Designing a minibinder against a bacterial FAS1-like dehydratase domain-containing protein

The target was a FAS1-like dehydratase domain-containing protein from bacteria, or possibly one domain of it.

Target sequence: MSDDELKKIIGKPMSKSKVVVERSAVTNFATAVCDPSPVYRDPRAAAEAGLTAIPAPPTFAFVMQSWGNFPEIQPEDVPGGNPMGEVLGPLMAKGGLVLHGEQEFEYHRPVYVGDVLSGEGTVVDAYTKESKGKTMTFVVTETRWKDDRTGEPVVTTRFNVIHRA

Starting binder sequence: MYKRVIFYEFGDFKFILEFREDDDTTYAIITVQDKKGNEYEVKYKYTIDYEKGKARLSPLEDSLDDLPF

Folding the sequences together gives this model.
């Protein structure tokens, strides 16, 4: 796939999504990342630490699209296609491996248990690199998560997916 | 207690997250599992800048180079 074809997906919107941040998901994630802090498990401990609710650990946004994305709360189908699938689908059909690349989180406030977040994603970059004779194709997306009730920005995530031939 | 989290799927690939602590360093393992059940681990460094409210997971370069395919 040419660099010109890859650049065509830059700026394209991803599907919109809505997620609910549930207590058990947060507590299970805190356990998975080996953080025993009572603030992730006990609302009284969170209050004593000056927090408004049980907070999610700093990288919880990493998994929240997979936990709490209940089908009945998602927005109606939004025109926008599947720009990541348009690039990576043909590549995966030829074989190779799909890898998780880099992920960044920029917090405007903590994510809290009880939050309902609305996310809008955009492809922000796409490019290739050569490594050890293999072509690696990168697709970089950014999702801006906002408090669904107030519109307040909460966390911006940037994620890249890599196909290695 | 869960230390492995299946967090994402893309096509026929499943992605499994695990965090590990090695002495003074916390790092993440993301295992990609293909449709045949083969697993390939990639190691990630995990950093937090509390003052700037930023966190990052970045692959360790050797982990990407160590893939067997």
């Amino acid at each position: 796939m040419s660099d010109d074809e890859l650049k065509k997906i830059i700026g394209k919107p991803m599907s919109k999504s809505k997620v609910v941040v549930e207590r058990s998901a947060v507590t299970n994630f805190a356990t998975a990342v080996c953080d025993p802090s009572p603030v992730y498990r006990d609302p009284r401990a969170a209050a004593e630490a000056g927090l408004t609710a049980i907070p999610a650990p700093p990288t919880f946004a990493f998994v929240m699209q997979s936990w709490g994305n209940f089908p009945e709360i998602q927005p109606e189908d939004v025109p926008g296609g599947n720009p990541m699938g348009e690039v990576l689908g043909p590549l995966m059909a030829k074989g190779g491996l799909v890898l998780h690349g880099e992920q960044e989180f920029e917090y405007h406030r903590p994510v809290y248990v009880g939050d309902v977040l609305s996310g809008e994603g955009t492809v922000v970059d796409a490019y290739t690199k050569e490594s050890k004779g293999k072509t690696m194709t990168f697709v970089v997306t950014e999702t801006r998560w906002k408090d669904d009730r107030t519109g307040e920005p909460v966390v911006t995530t940037r994620f890249n997916v890599i196909h290695r031939a | 207690m869960y230390k492995r989290v299946i967090f994402y799927e893309f096509g026929d690939f499943k992605f499994i997250l695990e965090f590990r602590e090695d002495d003074d360093t916390t790092y993440a393992i993301i295992t990609v599992q293909d449709k045949k059940g083969n697993e390939y681990e990639v190691k990630y460094k995990y950093t937090i800048d509390y003052e700037k409210g930023k966190a990052r997971l970045s692959p360790l370069e050797d982990s990407l180079d160590d893939l067997p395919f």

All structures and effects on binding described here were predicted by a model, so they are presumably sensible estimates but are not measurements.

Round 1. The mutation Y2V replaced a tyrosine in the binder's N-terminal loop that only grazed target T31 and A32. Predicted affinity stayed about level, and the starting design remained the parent sequence. The valine formed no lasting contact with the target, which suggested that the ring's light touch had contributed little.

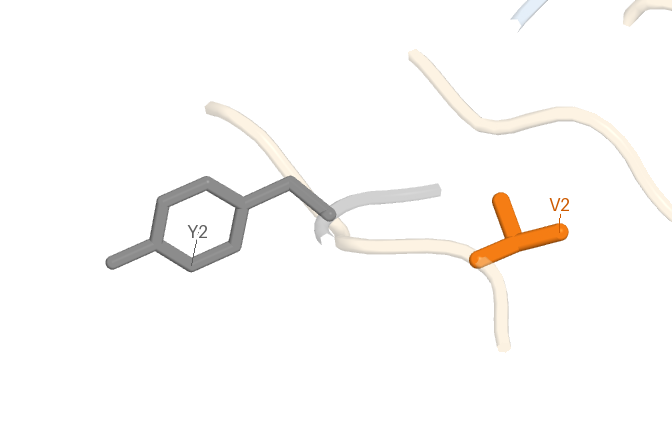
Y2V is shown with the old binder overlaid on the new pose, the old side chain gray and the new one orange; target residues, otherwise blue, are too distant to appear. Here and below, any dashes link polar atoms that lie close in one sampled model; some don't hold up in repeat predictions, and the text doesn't count them.

Round 2. On the binder's fourth strand, Y44F removed the hydroxyl from a tyrosine that lay against target H100 and hydrogen-bonded to its backbone. The calculation had no real preference, so Y44 was retained. The phenylalanine rested against neighboring target G101. A hydroxyl must give up water to form a bond at an interface, which may be why its net value here appeared small.

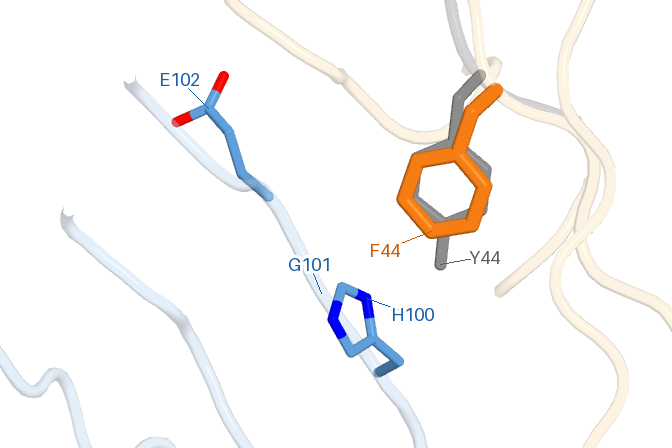
Y44F is shown beside target H100, G101 and E102.

Round 3. Y46N, on the same strand, put a small polar side chain in place of a ring that leaned on target T59. Binding was predicted to be much the same, and the mutation was not kept. The asparagine only brushed T59. Elsewhere, contacts with target V63, G101 and V161 appeared while some with M92 and L97 disappeared, and these shifts may have balanced out.

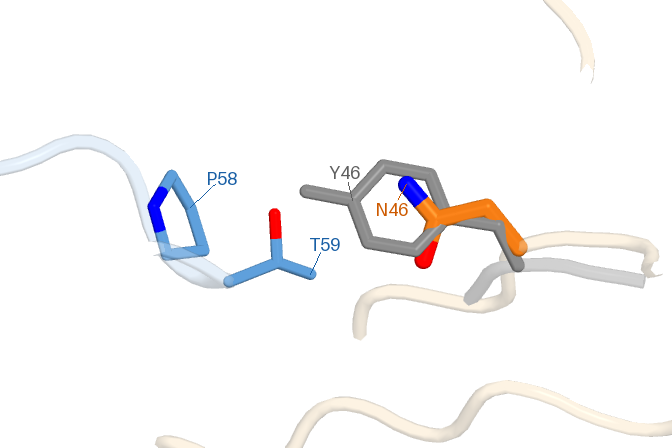
Y46N is shown with target P58 and T59.

Round 4. R56N removed an arginine on the binder's fifth strand that formed salt bridges with target E102 and E104. There was neither a clear predicted gain nor a loss, and the parent sequence stood. The asparagine stayed against E102 and hydrogen-bonded to it. A neutral polar contact apparently sufficed, perhaps because salt bridges exposed to water often add little net stability.

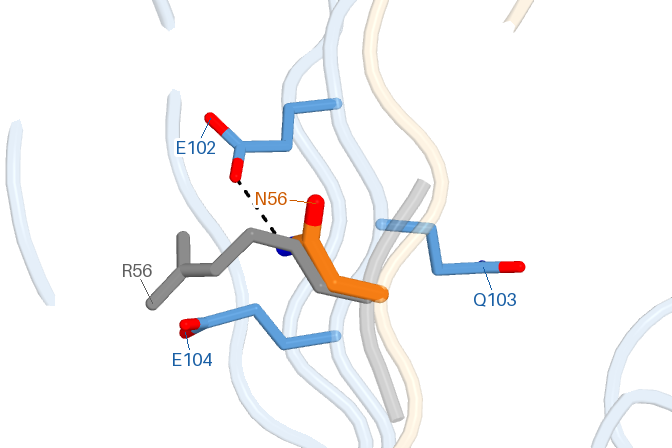
R56N is shown alongside target E102, Q103 and E104.

Round 5. R20Y exchanged a second-strand arginine, which had no persistent contact with the target, for an aromatic residue. Predicted affinity hardly moved, so the arginine stayed. The tyrosine just reached target C34, probably burying too little surface to matter.

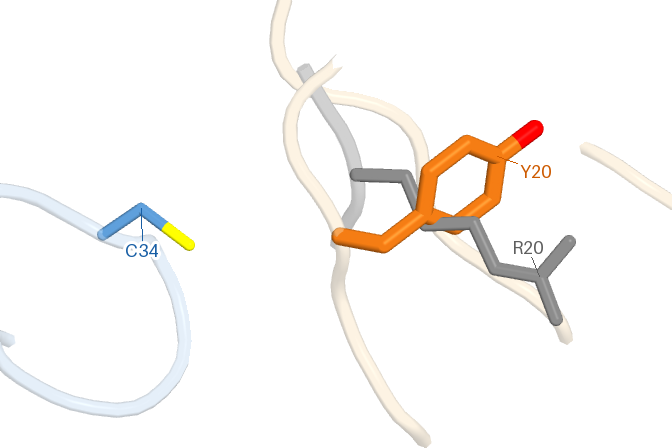
R20Y is shown near target C34.

Round 6. In the binder's first strand, Y8M substituted a flexible methionine for a tyrosine that sat against target F159. The calculation rated the two designs about equally, and Y8 was kept. Methionine preserved the F159 contact, suggesting that either side chain could supply the nonpolar surface needed there in this parent sequence.

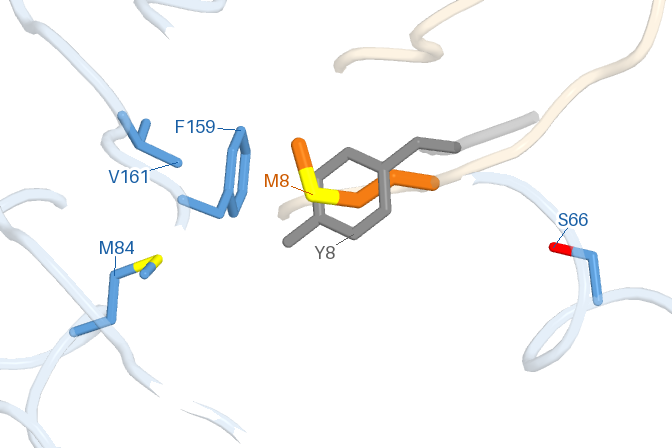
Y8M is shown among target S66, M84, F159 and V161.

Round 7. M1Q made the binder's first residue polar, replacing a methionine that rested on target T31. This left predicted binding essentially unchanged and was not carried forward. The glutamine found no stable partner, and binder V32 lost contact with target L97. Together with round 1, this implied that the N-terminal tip did little to hold the complex together.

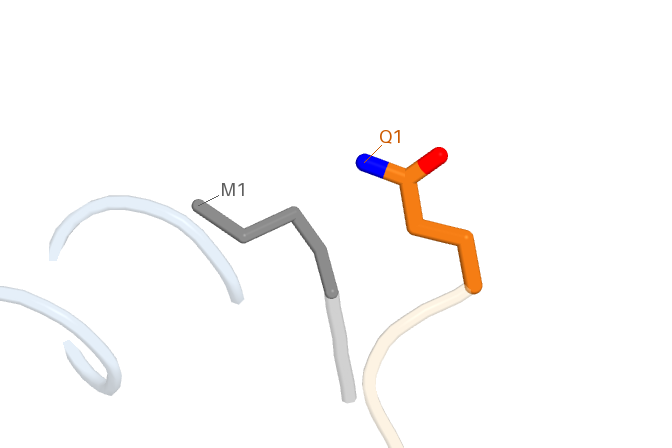
M1Q is shown with the old binder overlaid on the new pose and no target residue near enough to draw.

Round 8. A55Y placed a large ring on the fifth strand, where alanine touched target F105 and paired with it through a backbone hydrogen bond. Predicted affinity was similar to that of the parent sequence, which was retained. The tyrosine kept those interactions and also reached target P58 and Y107. Other contacts were reshuffled, with binder F13 and V32 leaving target L97 and binder F15 leaving target L99, so losses elsewhere may have offset the added packing.

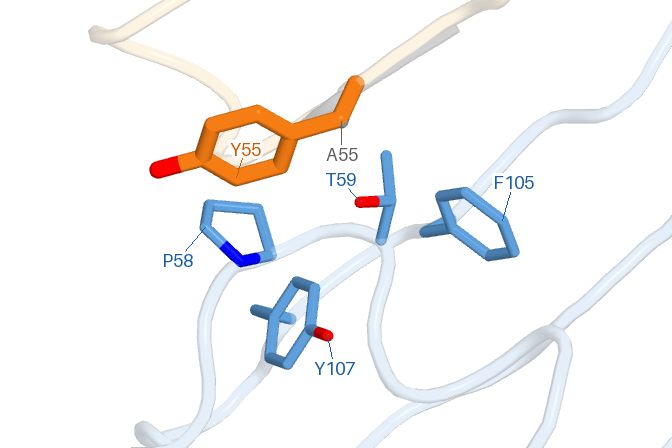
A55Y is shown with target P58, T59, F105 and Y107.

Round 9. F7I swapped a first-strand phenylalanine for a smaller, branched side chain. The old residue contacted target F62 and V63, and its backbone hydrogen-bonded to target S66. The mutation was predicted to strengthen binding greatly, and it entered the parent sequence. Isoleucine kept both nonpolar contacts without the S66 bond, while adjacent binder Y8 now lay against target H100 and hydrogen-bonded to it. Binder I48, R56 and S58 lost packing against target P58, E104 and E102, respectively. Isoleucine suits a β-strand, and its smaller bulk may have let this strand settle so that Y8 could engage H100.

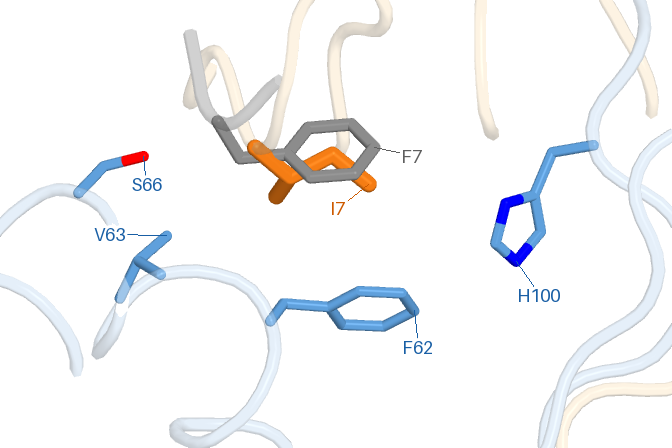
F7I is shown with target F62, V63, S66 and H100.

Round 10. Y44F was tried again, now alongside I7, with the tyrosine still touching target H100 and bonding to its backbone. Predicted binding was once more about the same, and the tyrosine stayed. This time the phenylalanine remained against H100, while binder K54 lost a salt bridge to target E104 and binder F69 lost contact with target G96. The hydroxyl thus seemed dispensable in both backgrounds.

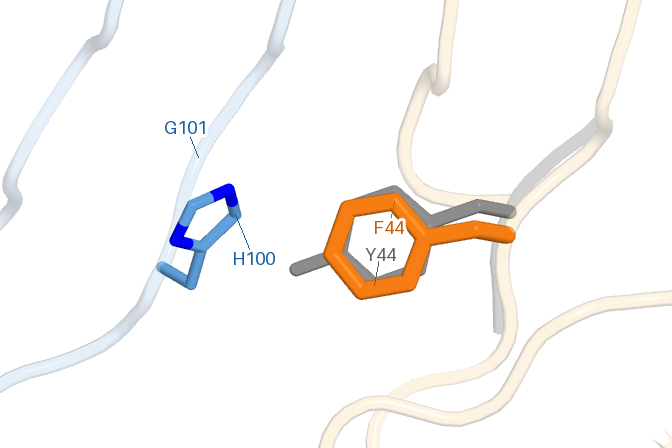
Y44F is shown next to target H100 and G101.

Round 11. F19R introduced a positive charge on the second strand, where phenylalanine had covered target V33. Predicted affinity fell, and the mutation was discarded. The arginine contacted target C34 instead. Binder L17 shifted toward target A32 and V33, and both it and binder L57 lost contact with target F62, although binder Y8 gained it. A charged group was probably a poor cover for V33, and the rearranged packing around F62 may have added to the cost.

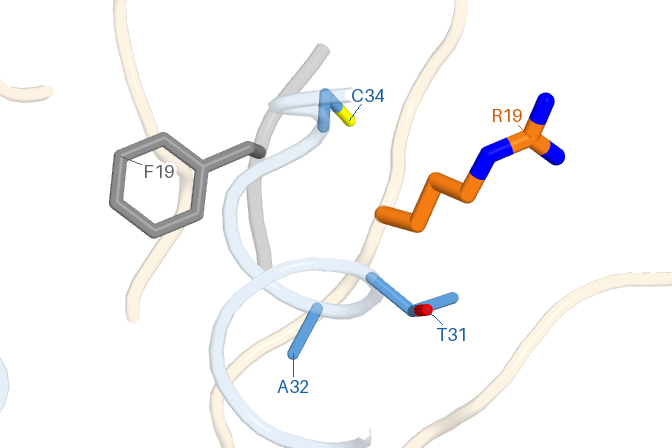
F19R is shown with target T31, A32 and C34, with the old binder overlaid on the new pose.

Round 12. G53R added a long side chain to a fifth-strand glycine whose backbone paired with that of target Y107. The calculation was largely indifferent, so glycine remained. The arginine preserved the pairing, lay along Y107 and hydrogen-bonded to the backbone of target H108. As at binder position 55, extra side-chain contacts brought no evident benefit, suggesting that the backbone pairing was what mattered.

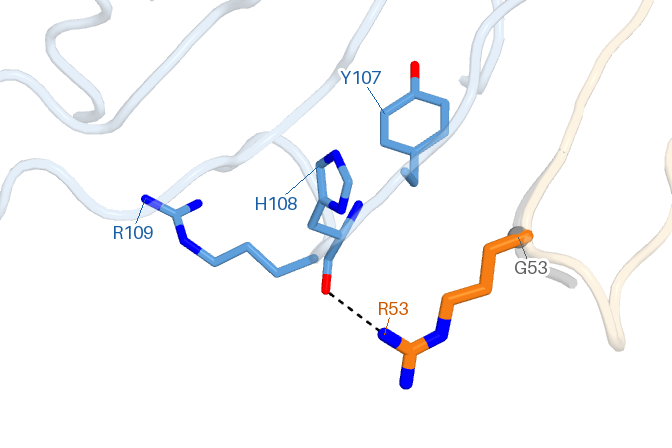
G53R is shown beside target Y107, H108 and R109.

Round 13. In the binder's C-terminal loop, L67K put lysine in place of a leucine nestled against target L99. The mutation was predicted to impair binding and was dropped. The lysine made only glancing contact with target Y127 and K129, and the binder shifted on the target. Although some new contacts formed, binder Y8 lost its hydrogen bond and packing with target H100, and binder F10 left target M92. The leucine had probably served as a hydrophobic anchor that a charged residue could not replace.

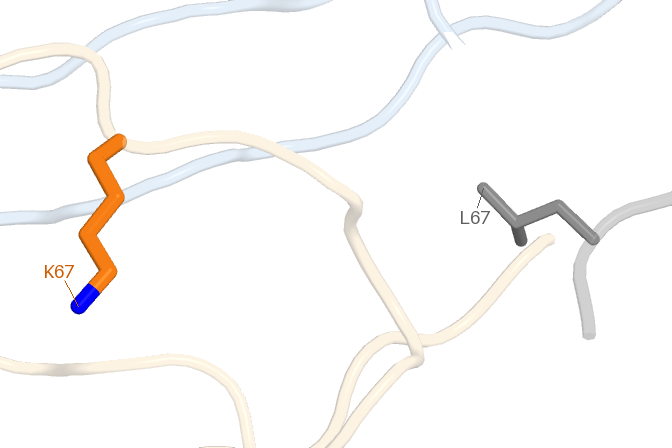
L67K is shown with the old binder overlaid on the new pose and no target residue within drawing range.

Round 14. E21K reversed the charge of a second-strand residue that lightly touched target C34. No appreciable change in affinity was predicted, and E21 was retained. The lysine had no consistent contact with the target, so this position probably lay too far toward the rim for its charge to count.

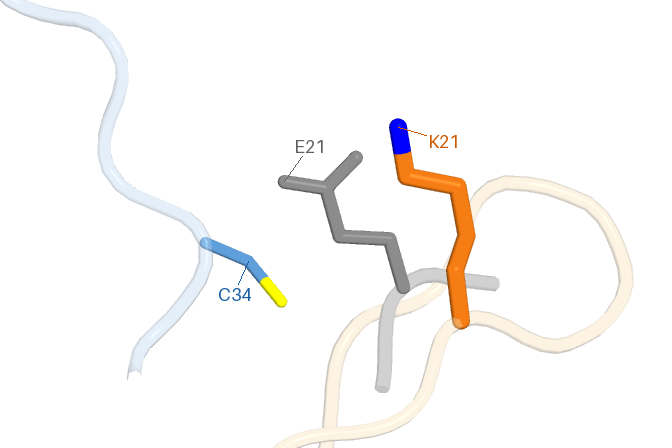
E21K is shown near target C34.

Round 15. S58D placed an acid on the fifth strand, where the serine of the parent sequence only skimmed target E102. The result was a predicted gain, and D58 joined I7 in the parent sequence. The aspartate sat close to E102, a pairing of like charges that would ordinarily be unfavorable. Binder R56 regained its packing against target E104, while binder D65 lost its packing against target K132. These contacts did not clearly explain the gain.

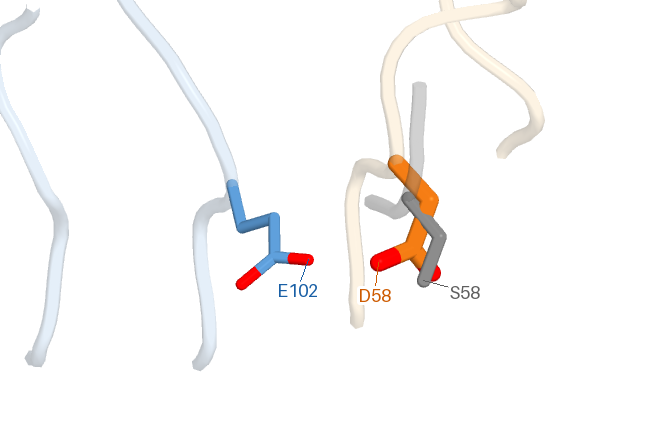
S58D is shown with target E102.

Round 16. F69N replaced the binder's C-terminal phenylalanine, which contacted target G96 and L97 and hydrogen-bonded through its backbone to target R164. The mutation was favored by the calculation and was kept. The asparagine itself only brushed target K134 and R164. However, binder Y40 now hydrogen-bonded to the backbone of target V98 and touched L99, and binder L67 reached target L97. Binder I30 lost contact with target F62, and binder L64 lost its backbone bond to R164. Removing the terminal ring may have made room for Y40 and L67 to fit against this target strand.

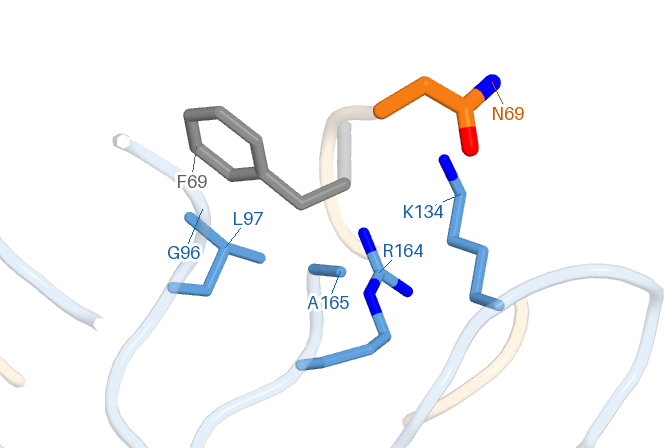
F69N is shown with target G96, L97, K134, R164 and A165.

The best design overall carried F7I, S58D and F69N. It was predicted to bind far more strongly than the starting design, and its interface was modelled with confidence.

Final binder sequence: MYKRVIIYEFGDFKFILEFREDDDTTYAIITVQDKKGNEYEVKYKYTIDYEKGKARLDPLEDSLDDLPN

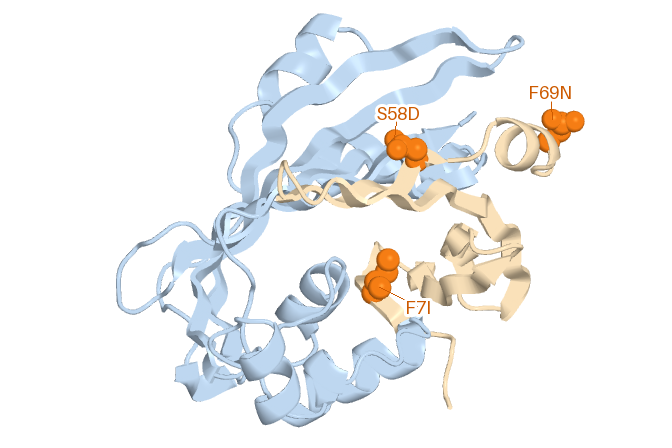
The whole final complex is shown with the target pale blue, the binder pale orange and the side chains that differ from the start as orange spheres.

For this target, the predictions favored a binder that combined strand pairing with a broad hydrophobic face. Binder G53, A55 and L57 paired their backbones with target Y107, F105 and Q103, and larger side chains at 53 and 55 were tolerated without benefit. On the hydrophobic face, binder I7, L17 and L57 gathered around target F62, with isoleucine much preferred to phenylalanine at position 7. Binder F10, F13 and F15 covered the target surface formed by M84, L88, M92 and V98, though these positions were never varied. Binder Y8 and Y44 met target H100, where the Y44 hydroxyl appeared optional.

The predictions also favored nonpolar side chains at binder position 19, against target V33, and at position 67, against target L97 and L99. A small polar residue was preferred to phenylalanine at binder position 69, and aspartate to serine at 58, although the latter gave no general reason to pair like charges. Mutations at binder positions 1, 2, 20 and 21, on the rim, made little predicted difference. The change to avoid, by these calculations, was replacing either hydrophobic anchor, binder F19 or L67, with a positively charged residue.